A helical minibinder against a PadR family transcriptional regulator

Exposed aromatic rings offer a binder nonpolar surface to cover, but the charged groups beside them need either water or a polar partner. This site on a PadR family transcriptional regulator presented both, spread over helices, strands and loops. Nothing was measured: all structures and binding outcomes here were computed.

Target sequence: MASERSDLLQGTLDMLVLKIVALEPAHGYGIAHRIQQISREVLQIQQGSLYPALHRLEKRGWLKADWRESETGRDAKFYSLTRLGRKQLESETANWARLSGAVELILKTAE

Starting binder, 80 residues: SYSAEELISFAQELLEYAPELASMSDEELDELFRAVGEVMKLLEAGEEASDSEEDIRRMDFYYMMLMVLHNQVWEELEKR

Backbone model:
């Protein structure tokens, strides 16, 4: 293939961000690194996609943010999941399971 | 407190450093990181206090650009 990285649809990125933050509060750099690590570098997250997603999710009330000091003493904006964000993540996860299962059935259909 | 124009001007000055990060010292990057964070906090307060839709939209645009810069500086510091 001409490129070894894959782009994500906005809705898929939003779901993954909610999931990472549900595991533990994190700043934007940490979120992107966790997605890339867990996906074994299959997913490459562009800054132009991540930060609009964080901003959008915060404005919708699914994430909340607070400034807190890192271990190096630097103030950074950390995101955590709200109760509404938890409900949204549950919904997105169920929908993904349904859709991905349907796609697999089609792809594995023998002649 | 700062006007929307003053806050936007602060953001614009900091954004000029974006192409220079690799050539900056650790101390300069640390200082930039703190400055970007401070202007982001000022923009948050300015947006919350404003009743001008246009000013809020303008400040929000620069806020998002600073989010990117803040992380770019973080990433550069992690390389060091």

The binder's second helix lay against target Trp67 and Arg74, while its third ran past target His55, Pro52, Tyr51 and Tyr29. Each design was made from the best so far, called the working design, and compared with it.

The first design combined Lys41Ile and Glu44Ile in the second helix. Both old residues touched target Trp67, Glu44 through a hydrogen bond, and they formed salt bridges with target Asp75 and Lys77, respectively. The prediction classed the pair as strongly affinity-reducing. No reliable bound arrangement emerged, perhaps because isoleucine could replace none of these polar interactions.

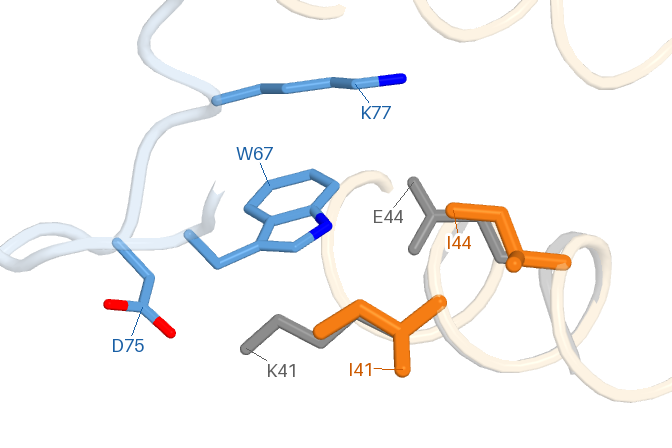
Lys41Ile and Glu44Ile overlaid on the earlier pose, with old side chains gray, new ones orange, and target Trp67, Asp75 and Lys77 blue. Dashes in these pictures mark polar contacts in a single prediction; the discussion ignores those that don't recur across predictions.

Gln72Glu changed a third-helix residue with no persistent target contact. Predicted affinity stayed about the same, and the mutation was not kept. The glutamate only grazed target Gln47, probably too lightly to matter.

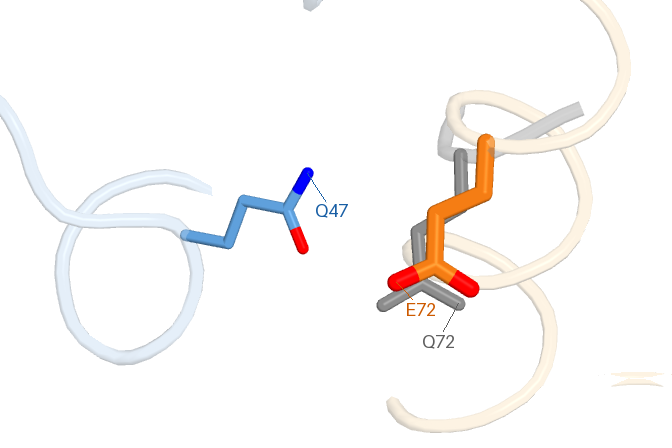
Gln72Glu beside target Gln47.

Met64Tyr replaced a third-helix side chain resting on target Pro52 and His55. It yielded a looser binder in the model. The tyrosine met target Tyr51 and Pro52 but left His55, and binder Asn71 lost its hydrogen bond to Tyr51, suggesting that the ring disturbed the neighboring fit.

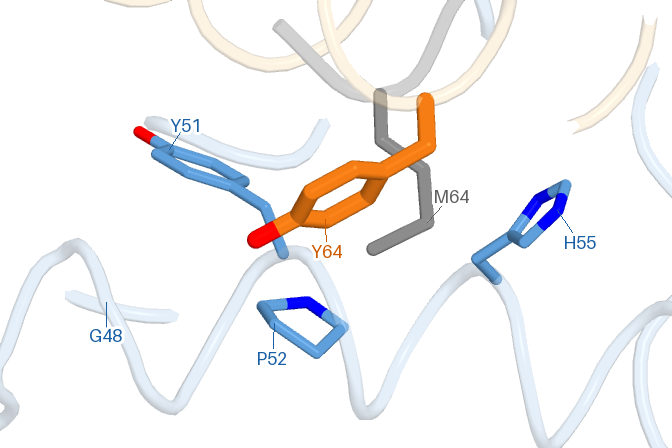
Met64Tyr with target Tyr51, Pro52 and His55.

Phe33Met and Met64His altered the second-helix ring lying against target Arg74 and the same methionine. Predicted association was heavily disfavored relative to the working design. The binder could not be placed with confidence, so neither the responsible mutation nor the cause could be identified.

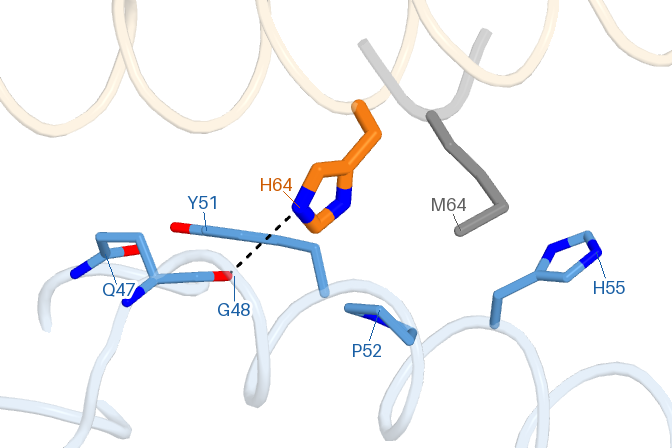
Met64His with target Gln47, Tyr51, Pro52 and His55.

Met40Trp enlarged a second-helix residue that leaned on target Trp67. After this mutation, computed affinity was lower. The indole touched both Trp67 and target Lys77, but binder Glu44 now sat near target Glu58, and repulsion between the carboxylates may have outweighed the added contact.

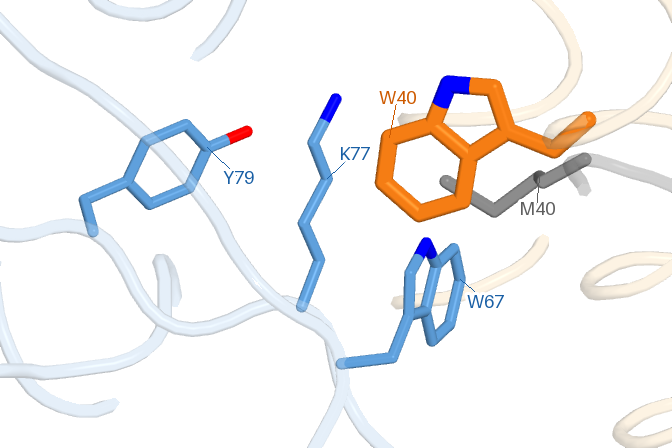
Met40Trp with target Trp67, Lys77 and Tyr79.

Asp30Ala and Lys41Leu came next. Asp30 had paired with target Arg74, while Lys41 paired with target Asp75 and lay along Trp67. Modelled binding seemed far weaker than for the working design, still the starting sequence. No dependable complex was found. Removing both salt bridges was a plausible cause, though their separate costs were unknown.

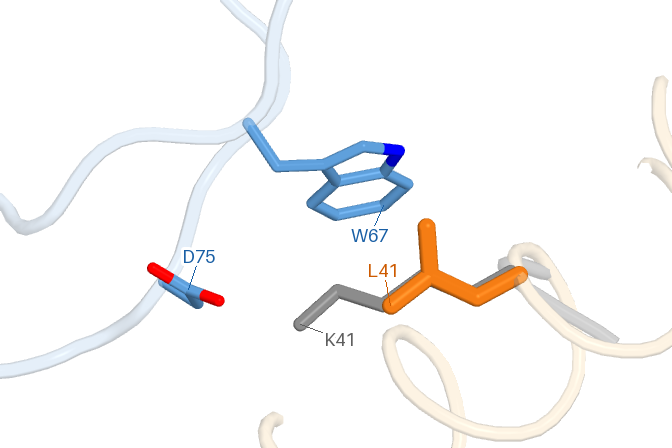
Lys41Leu overlaid on the earlier pose, with target Trp67 and Asp75.

Phe33Leu and Trp74Tyr changed the ring against target Arg74 and a third-helix indole touching target His27, Tyr29 and Ser70. The prediction classed them as affinity-enhancing, and both entered the working design. Leu33 maintained the Arg74 contact. Tyr74 kept the indole's partners, reached Arg74, and hydrogen-bonded to target Ser70 and Thr72. Binder His70 also gained contact with target Ala76 and a hydrogen bond to the Asp75 backbone. A phenol plausibly suited this mixture of rings and hydroxyls, although neither mutation was tested alone.

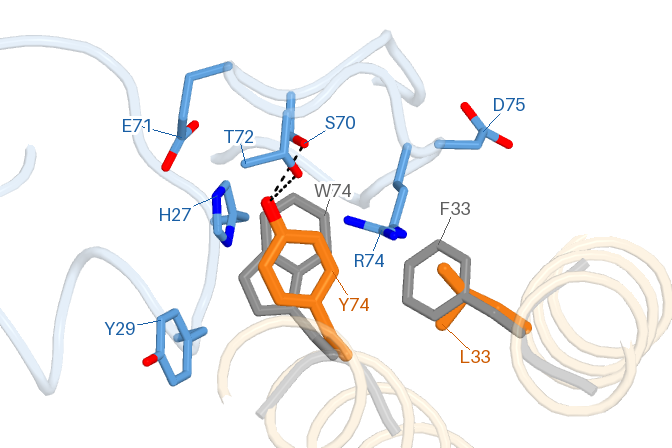
Trp74Tyr and Phe33Leu with target His27, Tyr29, Ser70, Thr72 and Arg74.

Met67Gln and Gln72Thr replaced a third-helix methionine covering target Tyr51 and His55 and a glutamine now brushing target Gln47. Predicted affinity went down. Gln67 stayed on Tyr51 and hydrogen-bonded to target Tyr79, Thr72 bonded to Gln47, and binder Asn71 to the target Tyr29 backbone. However, His55 lost contact with both binder residue 67 and binder Tyr63. New hydrogen bonds must first displace water, and these may not have repaid the lost packing.

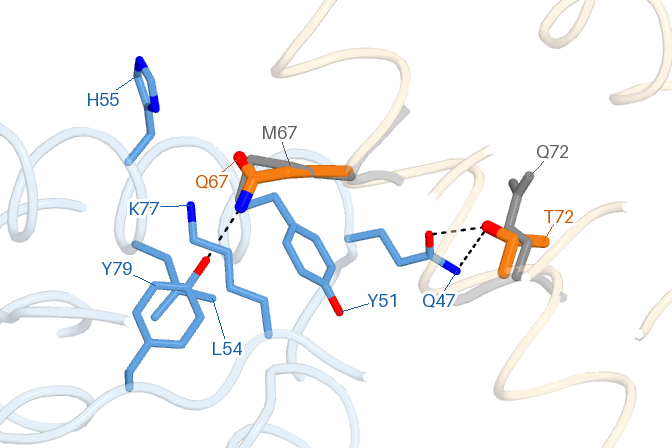
Met67Gln and Gln72Thr with target Gln47, Tyr51, His55 and Tyr79.

Met40Ile and Asn71Tyr changed the methionine on target Trp67 and a third-helix amide hydrogen-bonded to target Tyr51. They yielded a binder predicted to be roughly equivalent to the working design and were not retained. Ile40 still met Trp67. Tyr71 gave up the hydrogen bond but spread across target Gly28, Tyr29, Ala32, Gln47 and Tyr51, while binder Met67 and Val68 reached target Lys77 and Gln47, respectively. Gains and losses may have cancelled.

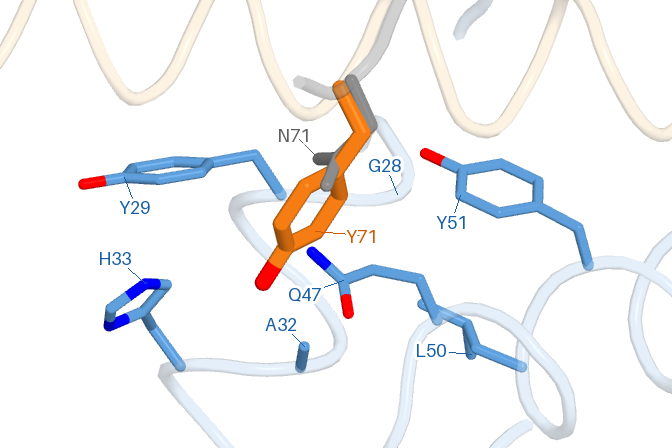
Asn71Tyr with target Gly28, Tyr29, Ala32, Gln47 and Tyr51.

Glu44Arg and Glu78Asn replaced two acids. Glu44 had bonded to target Trp67 and Lys77. Glu78, near the third helix's end, had touched target Tyr29, hydrogen-bonded to Thr72 and paired with Arg74. Computed association was strongly disfavored. Arg44 put positive charge beside Lys77, Asn78 scarcely reached Thr72, and binder His70 lost its hold on target Asp75 and Ala76. Poorer charge matching probably contributed.

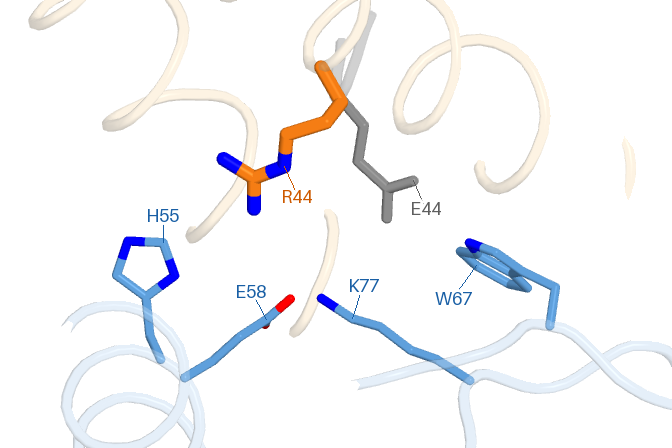
Glu44Arg with target Glu58, Trp67 and Lys77.

Glu27Ala and Asn71Gly removed a second-helix acid with no lasting target contact and the amide bonded to target Tyr51. Afterward, predicted affinity was higher, and both were carried forward. Ala27 also lacked a steady partner, while the Gly71 backbone hydrogen-bonded to target Gln47. Glycine may have given Gln47 access to the main chain, though an indirect contribution from Ala27 could not be excluded.

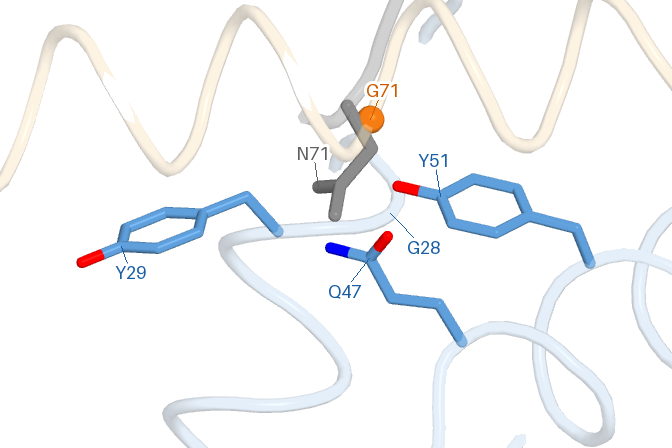
Asn71Gly with target Tyr29, Gln47 and Tyr51.

Gly71Leu put a side chain back where the backbone bonded to target Gln47. Modelled binding seemed much weaker than for the working design. Leucine touched target Tyr29, Gln47 and Tyr51, and binder Gln72 bonded to Gln47, but the glycine's hydrogen bond disappeared. That loss may have mattered more than bulk itself, since the earlier design exchanging asparagine for tyrosine had no such bond to lose and held level.

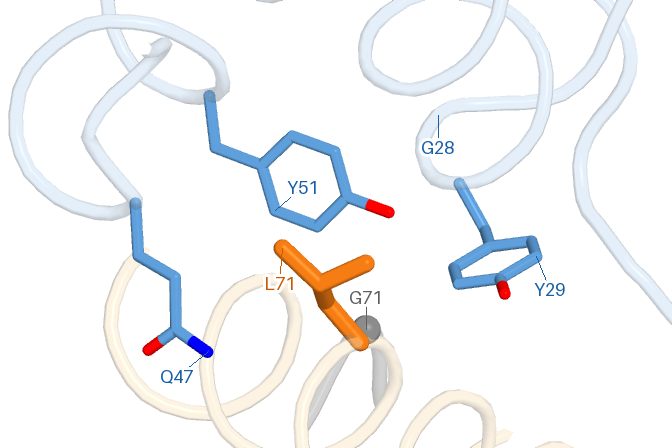
Gly71Leu with target Tyr29, Gln47 and Tyr51.

Gly37Phe and Met64Trp enlarged a second-helix glycine that skimmed target Trp67 and the methionine, which now touched only target Pro52. The prediction classed them as strongly affinity-reducing. Phe37 met target Trp67 and Asp75, and Trp64 stayed on Pro52. Binder Lys41 lost its salt bridge to Asp75, and binder Tyr74 lost its packing against target Ser70 and its bond to Thr72. One or both rings may have wedged the surfaces out of alignment.

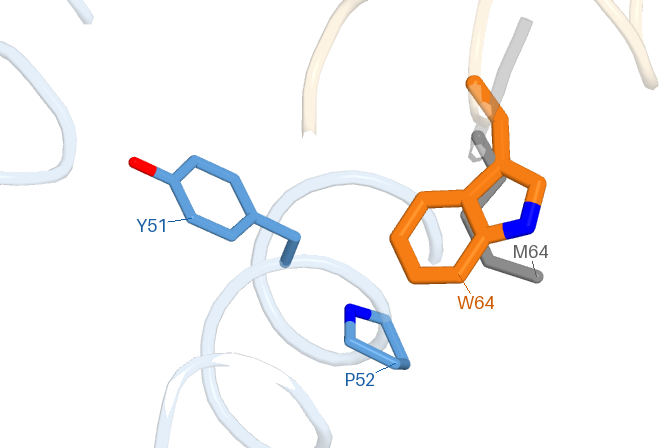
Met64Trp with target Tyr51 and Pro52.

Met64Val shortened that same side chain on target Pro52. Predicted affinity went up, and valine joined the working design. It touched both Pro52 and target His55. A compact, less flexible hydrocarbon apparently fitted here, consistent with the poorer predictions for every design that placed a ring at this position.

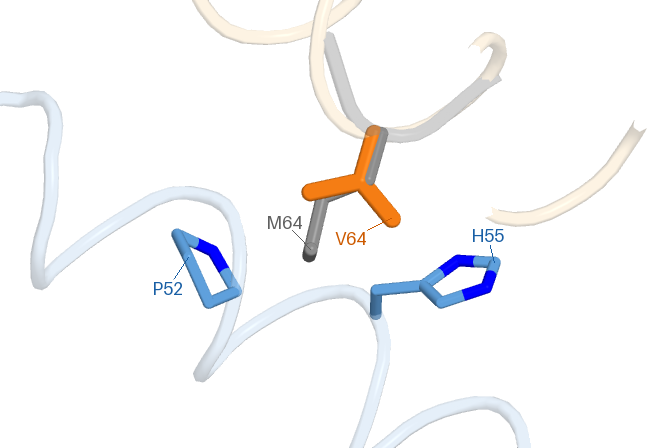
Met64Val with target Pro52 and His55.

Glu78Met replaced the acid engaging target Tyr29, Thr72 and Arg74. It yielded a binder computed to be about equal to the working design, so glutamate stayed. Methionine lay against Tyr29 and Thr72 without the hydrogen bond or salt bridge, and binder His70 lost its bond to target Asp75. Nonpolar contact may have compensated, but the contacts did not clearly explain the tie.

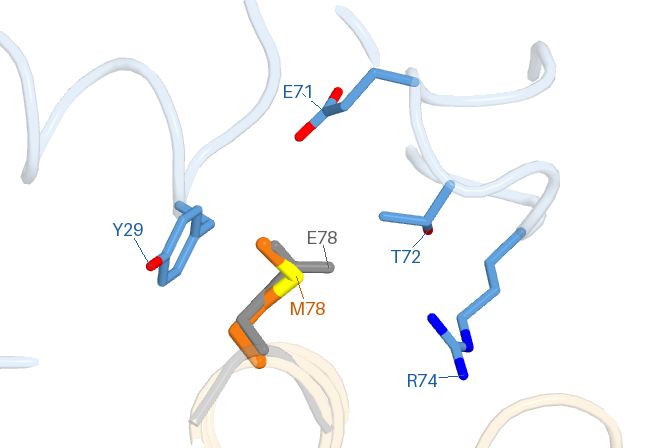
Glu78Met with target Tyr29, Thr72 and Arg74.

Asp30Met and His70Phe changed an acid paired with target Arg74 and a third-helix imidazole that touched target Trp67 and Ala76 and bonded to the Asp75 backbone. Predicted association was disfavored. Met30 found no stable partner, Phe70 preserved the packing without the hydrogen bond, and binder Tyr74 no longer nestled against target Ser70. Either lost polar interaction could have contributed.

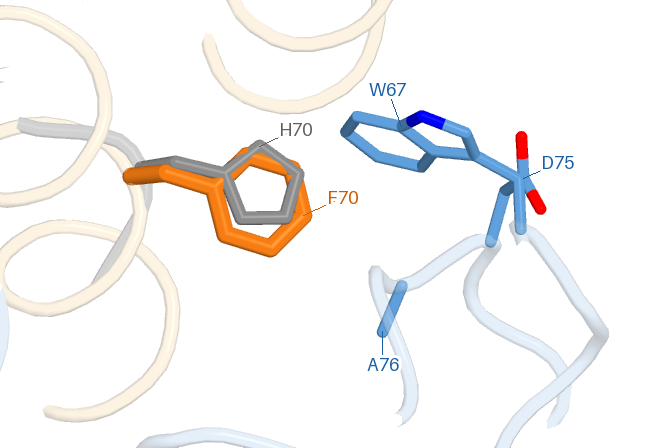
His70Phe with target Trp67, Asp75 and Ala76.

The best design overall carried Glu27Ala, Phe33Leu, Met64Val, Asn71Gly and Trp74Tyr. It was predicted to bind far better than the start, through a confidently modelled interface.

Final sequence: SYSAEELISFAQELLEYAPELASMSDAELDELLRAVGEVMKLLEAGEEASDSEEDIRRMDFYYVMLMVLHGQVYEELEKR

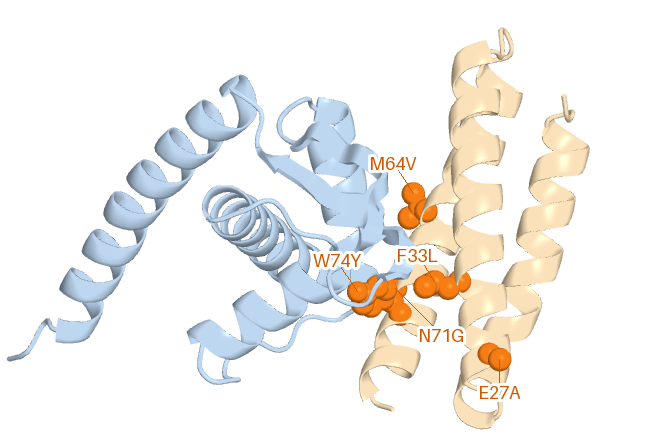
The final complex, with the target pale blue, the binder pale orange, and side chains differing from the start as orange spheres.

Along the binder's second helix, the predictions favored keeping Asp30 opposite target Arg74, Lys41 opposite target Asp75, and Glu44 bonded to target Trp67, although these were only ever mutated in pairs of changes. Medium-sized nonpolar residues, Leu33 and Met40, covered Arg74 and Trp67.

Along the third helix, they favored compact Val64 and nonpolar Met67 over target Pro52, His55 and Tyr51, His70 beside the target Asp75 backbone, glycine at 71 facing target Gln47, and Tyr74 offering its hydroxyl to target Ser70 and Thr72. Binder position 78 accepted glutamate or methionine. Binder Asp60, Tyr63, Val68, Glu75 and Leu77 also formed part of the interface but were never varied. The predictions disfavored designs with rings at binder positions 37 or 64, tryptophan at 40, positive charge at 44, leucine at 71, or nonpolar replacements for the second helix's charged contacts.